Nanobody design against a Weeksellaceae DUF6876 domain-containing protein

Target, the DUF6876 domain-containing protein or one domain of it: MRITDGVKAVADEEKCYWFLDAIVSYQFEEKFKNQEFQVWKIQRIEETKFKLSATNGNKKILVTQDIEYSDFFFSEFTIWKEGGVLLLPSEH

Starting nanobody, numbered sequentially like the target: EVQLVESGGGLVQTGDSLRLSCAASGSGVRITNMAWFRQAPGKQRELVARVILVNGTSYADFAKVRFTISRDTAKQTVYLQMSSLRPEDTAVYYCAVVLPAEYYWGQGTQVTVSS

A model of the two together, with the target as the first chain:
Amino acid sequence: MRITDGVKAVADEEKCYWFLDAIVSYQFEEKFKNQEFQVWKIQRIEETKFKLSATNGNKKILVTQDIEYSDFFFSEFTIWKEGGVLLLPSEH
Amino acid sequence: EVQLVESGGGLVQTGDSLRLSCAASGSGVRITNMAWFRQAPGKQRELVARVILVNGTSYADFAKVRFTISRDTAKQTVYLQMSSLRPEDTAVYYCAVVLPAEYYWGQGTQVTVSS
Repeated sequence: MRITDGVKAVADEEKCYWFLDAIVSYQFEEKFKNQEFQVWKIQRIEETKFKLSATNGNKKILVTQDIEYSDFFFSEFTIWKEGGVLLLPSEH
Repeated sequence: EVQLVESGGGLVQTGDSLRLSCAASGSGVRITNMAWFRQAPGKQRELVARVILVNGTSYADFAKVRFTISRDTAKQTVYLQMSSLRPEDTAVYYCAVVLPAEYYWGQGTQVTVSS
């Protein structure tokens, strides 16, 4: 699996490699193996608490995970997985 | 140039416990990209447990009750505490560092559970 320069740049600047690590590690689960398009999000729900989620882009929720603490600066960040590539939506 | 050193496997009886350990080093290693997998004879390698965040973990369904992953972030080391072992847990257990481009695997440590 490859990540784009844009994804790498955000991960470096915002120190959010844990989000990439989570996306990659979930790909081993059966329900992800045939999902060629995935929308991954982290969304702030409180000051330092977030929700990580993935969908197939057609309302099918693949996973949700509560994140007890992150110092991520923004309120939301989205990464798409399209085939073997992690990319920003703006790079599509 | 990722290096993984696994230990703790062995032959045990049904109901016993084992603790596996894996120390990792090298470029790109983060505690959040370390995981345990296993491969039984004739089966595909499957996820057992992974670290998700500083304080988060995730388990395969078969491992949720009986296995615990833990970490020592200062040493870049993960542990797998296995309890109430069953013959179906017999497998080679692998430590992994999971990167987008490539997965790095340890040599594996054999766990054999006799009835």

All structures and effects on binding described here were predicted by computation, and none was measured.

Step 1 made the substitution P100I in the binder's CDR3, and predicted affinity increased sharply. The proline had packed against target I3 and V24 and formed a backbone hydrogen bond with M1. The isoleucine's backbone bonded to target D21 instead. Proline lacks an amide hydrogen, so replacing it plausibly freed the loop to donate a bond to this carboxylate. Binder R30 lost its salt bridge to D21, while binder I52 gained packing on target W18 and A22. This design became the current lead.

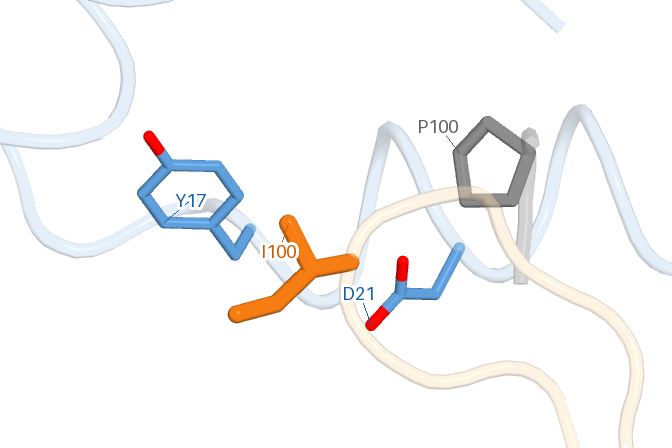
P100I near target Y17 and D21, with the old binder laid onto the new pose, the old side chain gray, the new one orange and target residues blue. Here and below, any dashes link polar atoms that lie close in one sampled model; the text counts only contacts that most of the models share.

Step 2, G56S in CDR2, gave a higher predicted affinity. The glycine had only grazed target Q65 and D66, whereas the serine rested against I67 and hydrogen-bonded to the backbone of E68. A small hydroxyl side chain seemed well suited to the end of this target strand, reaching the main chain without needing much room. S56 joined I100 in the current lead.

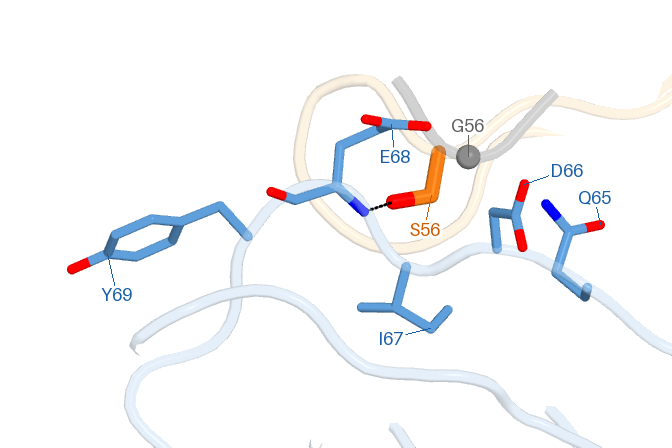
G56S beside target Q65, D66, I67, E68 and Y69.

Step 3 combined T57L/S58G in CDR2 with L99V in CDR3 and left predicted affinity about the same. Binder position 57 kept its bond to target Q65, which ran through the backbone and did not need the threonine side chain. G58 gave up the serine's hydrogen bond to Q65, and V99 skimmed target D21 as the leucine had. The serine's bond therefore looked dispensable, unless another change had compensated. The current lead was kept.

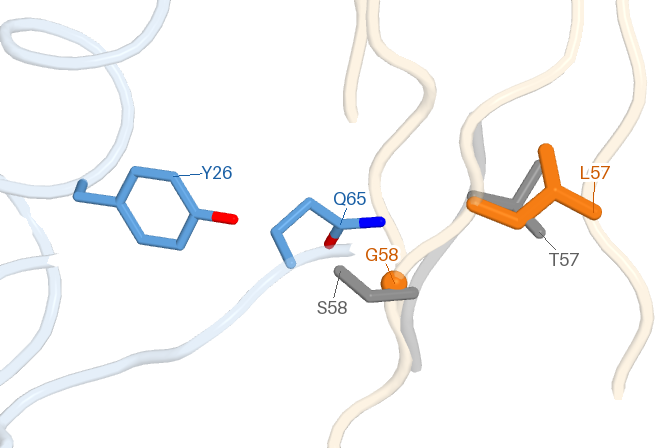
T57L and S58G with target Y26 and Q65.

In step 4, L53F/N55L/S58Y, all in CDR2, was predicted to bind much worse. The phenylalanine extended the leucine's contact with target W18 to I67, Y69 and S70, but neighboring binder I52 came away from W18 and Q65. L55 lay against target E68 as the asparagine had, and Y58 lost the bond to Q65 while hardly reaching E29. The added bulk may have disturbed the loop's seating, though this step could not single out a cause.

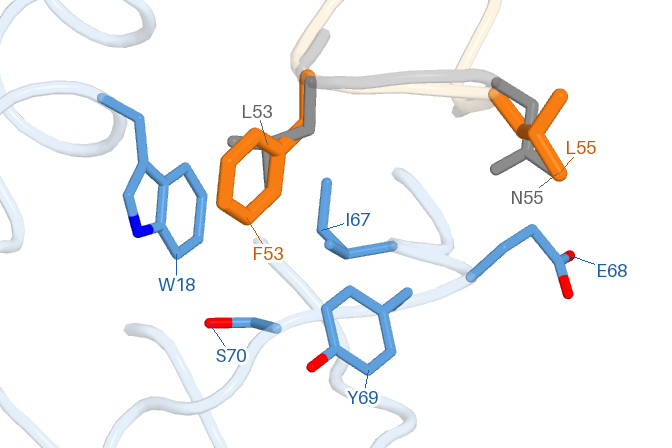
L53F and N55L among target W18, I67, E68, Y69 and S70.

Step 5 changed CDR3 by L99F/I100S/Y103D, and predicted affinity decreased. F99 made fuller contact with target D21. S100 kept the backbone bond to D21 but lacked the packing on Y17 that the isoleucine showed in the current lead. D103 touched only F28, where the tyrosine had also packed on V24 and S25 and bonded to their backbones. The lost Y17 contact, or a new carboxylate beside an aromatic ring on an acidic surface, could have been responsible.

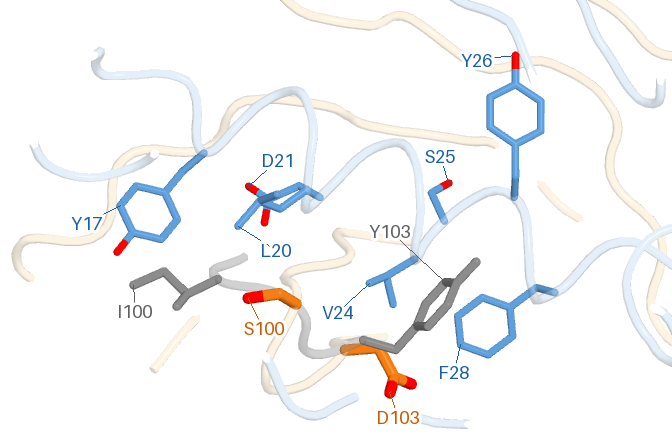
Y103D and I100S with target Y17, D21, V24, S25 and F28.

Step 6 tried S58I alone, which was strongly disfavored by the calculation. The isoleucine packed on target Q65 in place of the serine's hydrogen bond, and the backbone bond to Q65 moved from binder T57 to S56. Since glycine had been tolerated in step 3, the missing hydroxyl was an unlikely explanation. More probably, a larger side chain pushed CDR2 out of position along the target strand, which would also fit the tyrosine in step 4.

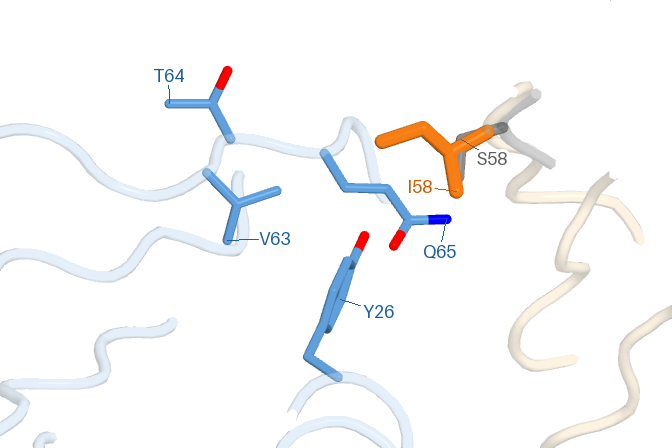
S58I near target Y26, V63, T64 and Q65.

With L99W in step 7, predicted affinity was essentially unchanged. Like the leucine, the tryptophan only brushed target D21. That so large a ring made no difference suggested this CDR3 side chain lay mostly outside the interface. The current lead retained L99.

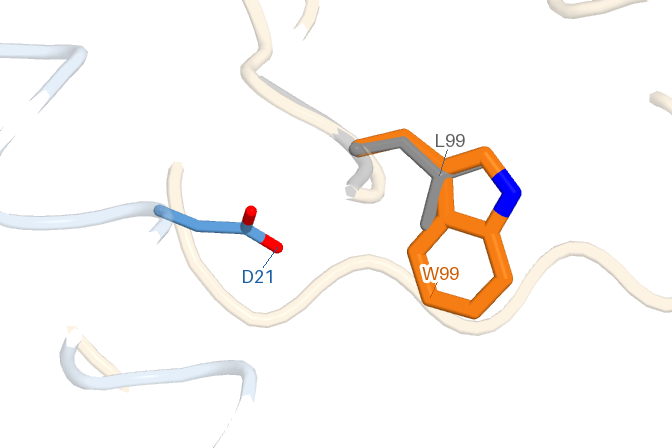
L99W and target D21.

Step 8 introduced R50L in CDR2 and L99S/Y103P in CDR3, and predicted affinity was far lower. Binder R50 had hydrogen-bonded to target S25, packed on Y26 and formed a salt bridge with E29. The leucine offered only nonpolar contact with S25 and F28. S99 gained a bond to D21, but P103 had no stable contact with the target, and the binder shifted. Weakening both contacts around S25 at once probably contributed.

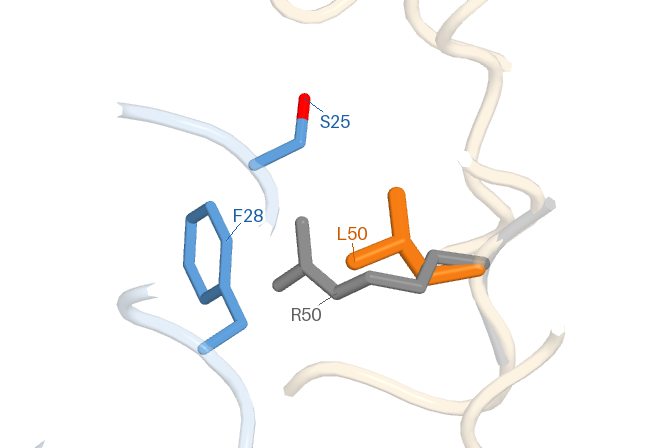
R50L by target S25 and F28, with the old binder superimposed on the new pose.

Step 9, S56K, produced a large decrease in predicted affinity. The lysine lay against target Q65, abandoning the serine's packing on I67 and its bond to the E68 backbone. Binder T32 also left target W18, and binder L47 left E29. Although a positive charge might seem attractive near D66 and E68, no salt bridge formed, and the long side chain apparently could not fit where the serine had.

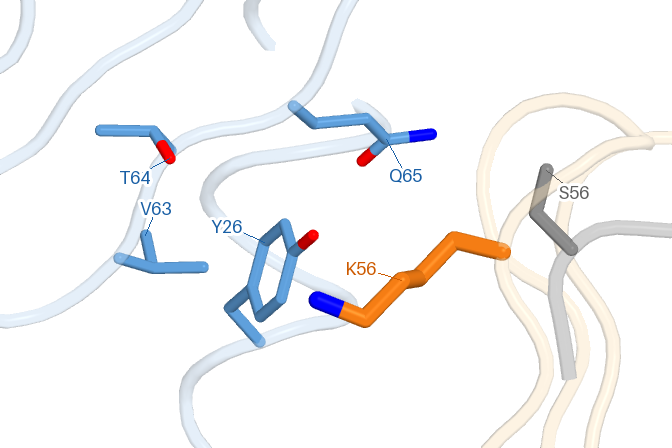
S56K near target Y26, V63, T64 and Q65, with the old binder overlaid on the new pose.

In step 10, R50N was predicted to bind worse. The asparagine hydrogen-bonded to target E29 and the S25 backbone and touched F28, but the salt bridge and Y26 packing were gone. The binder moved, and its T32 and I52 both lost target W18. A short, neutral polar group evidently could not replace the arginine's reach and charge.

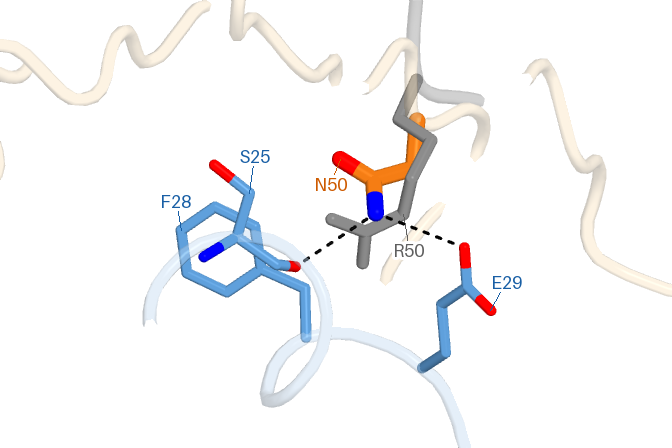
R50N with target S25, F28 and E29, the old binder aligned to the new pose.

Step 11 paired I52L/L53S in CDR2 with A101L in CDR3, and the calculation disfavored it heavily. Binder I52 had spanned target W18, Q65 and I67, whereas L52 touched A22 and Q65. S53 kept little of the leucine's contact with W18. L101 preserved the alanine's I3 packing and backbone bond to D21 and added L20 and V24. The loss of hydrophobic cover on W18 was a plausible cause, even with binder V54 moving onto it.

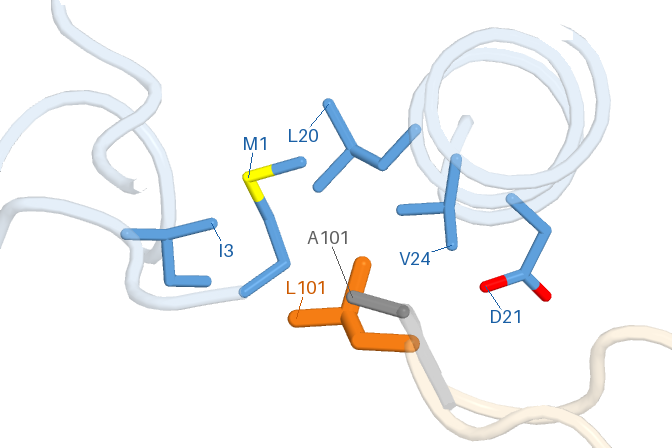
A101L among target M1, I3, L20, D21 and V24.

Step 12 tested R50L by itself, and predicted affinity was lower. The leucine merely packed on target S25, with none of the arginine's polar bonds or its Y26 contact. The binder settled differently, restoring the salt bridge between its R30 and target D21 without a net benefit. The milder decrease than in step 8 suggested that L99S, Y103P or both had added to that loss.

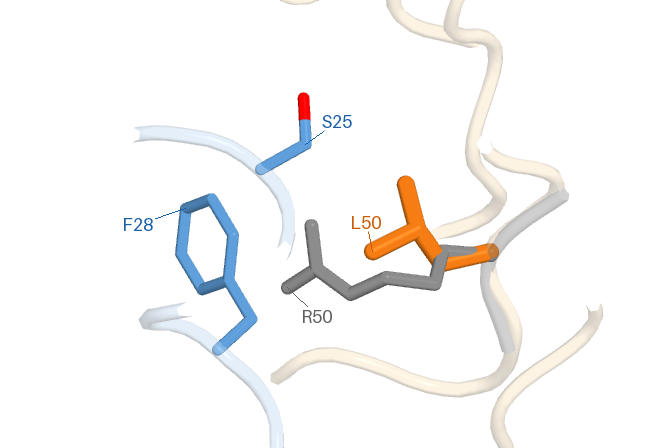
R50L beside target S25 and F28, with the old binder laid over the new pose.

Step 13 isolated L53F, and predicted affinity decreased steeply. The ring kept target W18 and reached Y69 and S70, but binder I52 again lost W18 and Q65, and binder N55 lost E68. This substitution was thus enough to produce a loss like that of step 4. The phenylalanine seemed to gain its contacts by displacing its neighbors.

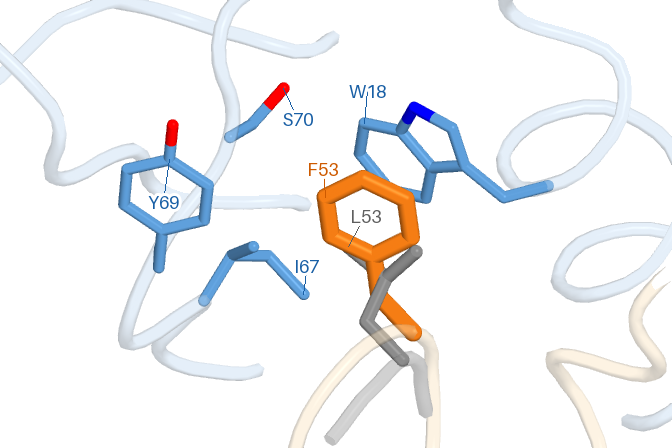
L53F with target W18, I67, Y69 and S70.

Step 14 joined T32N in CDR1 to I100R/Y103A in CDR3 and was favored by the calculation. N32 packed on target W18 as the threonine had. R100 kept the Y17 packing and backbone bond to D21 and added a salt bridge to D12, as suits a long chain with a charged tip. A103 retained F28 but gave up the tyrosine's contacts with V24 and S25. The salt bridge was a likely source of the gain, although no substitution was tested alone. All three entered the current lead.

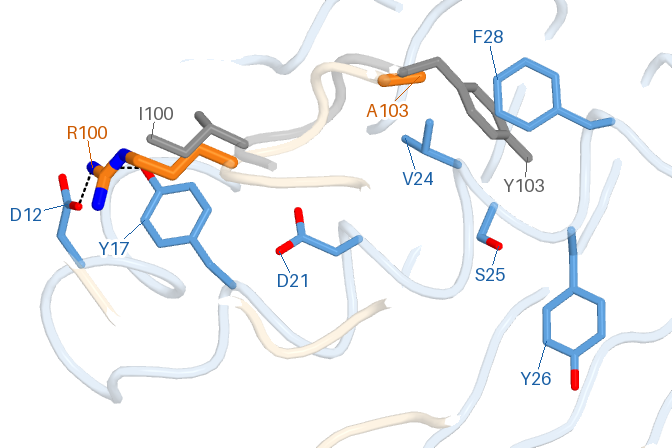
Y103A and I100R with target D12, Y17, D21, V24, S25 and F28.

For step 15, I52V/S56Y/R100H, predicted affinity was much lower. In CDR2, V52 left target W18 and I67 for A22, S25 and Y26, and Y56 exchanged I67 and E68 for packing on Y26 and a bond to E29. In CDR3, H100 held Y17 and D21 but made no salt bridge to D12. The binder shifted as well, so the new contacts probably reflected a displaced CDR2.

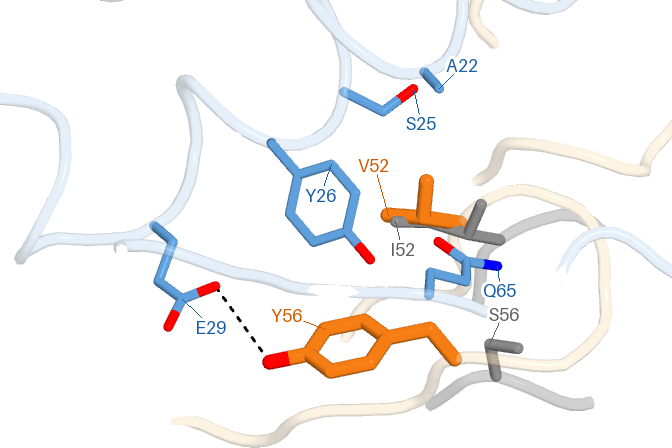
I52V and S56Y with target A22, S25, Y26, E29 and Q65, the old binder overlaid on the new pose.

Step 16, R50W, was predicted to bind far worse. The tryptophan packed on and hydrogen-bonded to target E29, but lost the salt bridge and the arginine's hold on S25 and Y26. Binder N32 and I52 also came off target W18. As with leucine and asparagine, a neutral residue seemed unable to tie S25 and E29 together in the way arginine did.

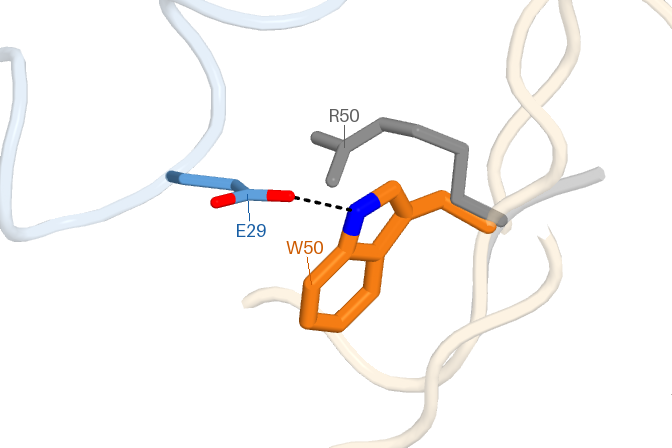
R50W against target E29.

In step 17, L53G/L99V/A101L lowered predicted affinity. Glycine removed the CDR2 leucine's contact with target W18, and binder I52 lost I67. In CDR3, V99 remained marginal, while L101 added target L20 to the alanine's contacts. Uncovering W18 was a reasonable explanation, but A101L appeared only alongside a smaller residue 53, here and in step 11, so its own effect remained unknown.

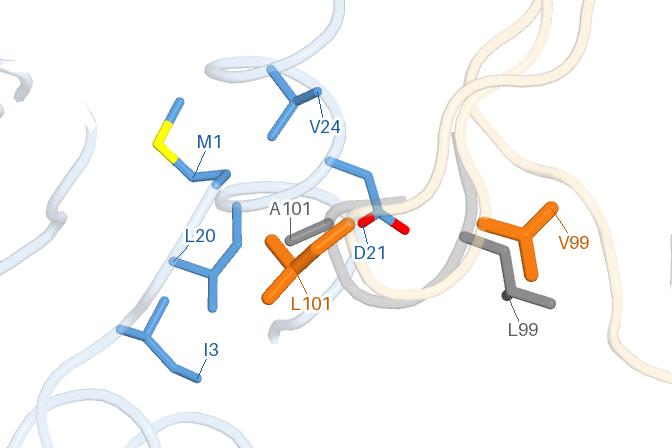
A101L and L99V with target M1, I3, L20, D21 and V24.

Step 18 applied S56G/R100G/A103Y, and predicted affinity decreased greatly. G56 in CDR2 lost target I67 and E68, undoing step 2. In CDR3, G100 kept the backbone bond to D21 but lost D12 and Y17, while Y103 regained V24 and S25. The restored tyrosine did not offset the two glycines, which suggested that the side chains at 56 and 100 together mattered more.

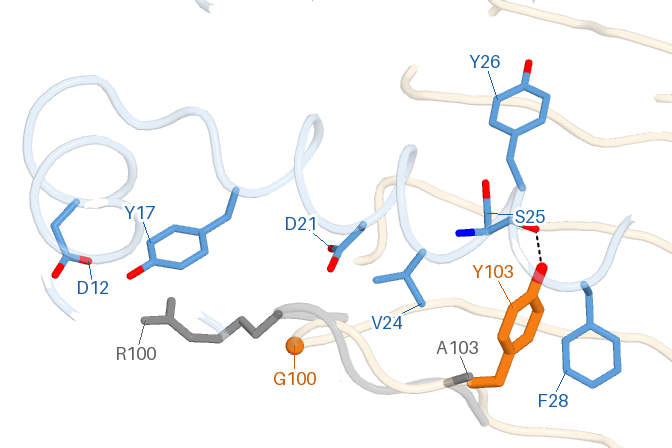
A103Y and R100G with target D12, Y17, D21, V24, S25 and F28.

The best design overall came from step 14 and differed from the start by T32N/G56S/I100R/Y103A as seen from the intermediate leads, or T32N/G56S/P100R/Y103A in the original residues. Its predicted affinity was far higher than the starting nanobody's, and its interface was modelled with confidence.

Final nanobody: EVQLVESGGGLVQTGDSLRLSCAASGSGVRINNMAWFRQAPGKQRELVARVILVNSTSYADFAKVRFTISRDTAKQTVYLQMSSLRPEDTAVYYCAVVLRAEAYWGQGTQVTVSS

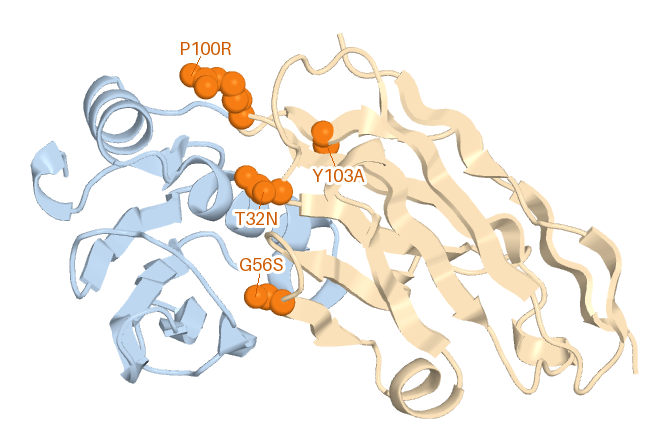
The whole final complex, with the target pale blue, the binder pale orange and side chains that differ from the start as orange spheres.

For this target, the predictions favored a binder that engaged the helical surface from W18 to F28 while laying CDR2 along Q65 to E68. CDR2 needed arginine at 50 for target S25, Y26 and E29, and did best with the aliphatic I52 and L53 on W18. It preferred serine at 56 for I67 and the E68 backbone, and a small residue at 58 beside Q65. In CDR3, the backbones of 100 and 101 bonded to target D21, and the best design used arginine at 100 to cover Y17 and reach D12. Position 99 was permissive, and alanine sufficed at 103, joining framework F37 and W105 around target F28. The calculations argued against proline at 100, replacing R50, phenylalanine or very small residues at 53, and bulk at 56 or 58. Extra contacts were generally disfavored when they came at the cost of CDR2's hold on W18 and the neighboring strand.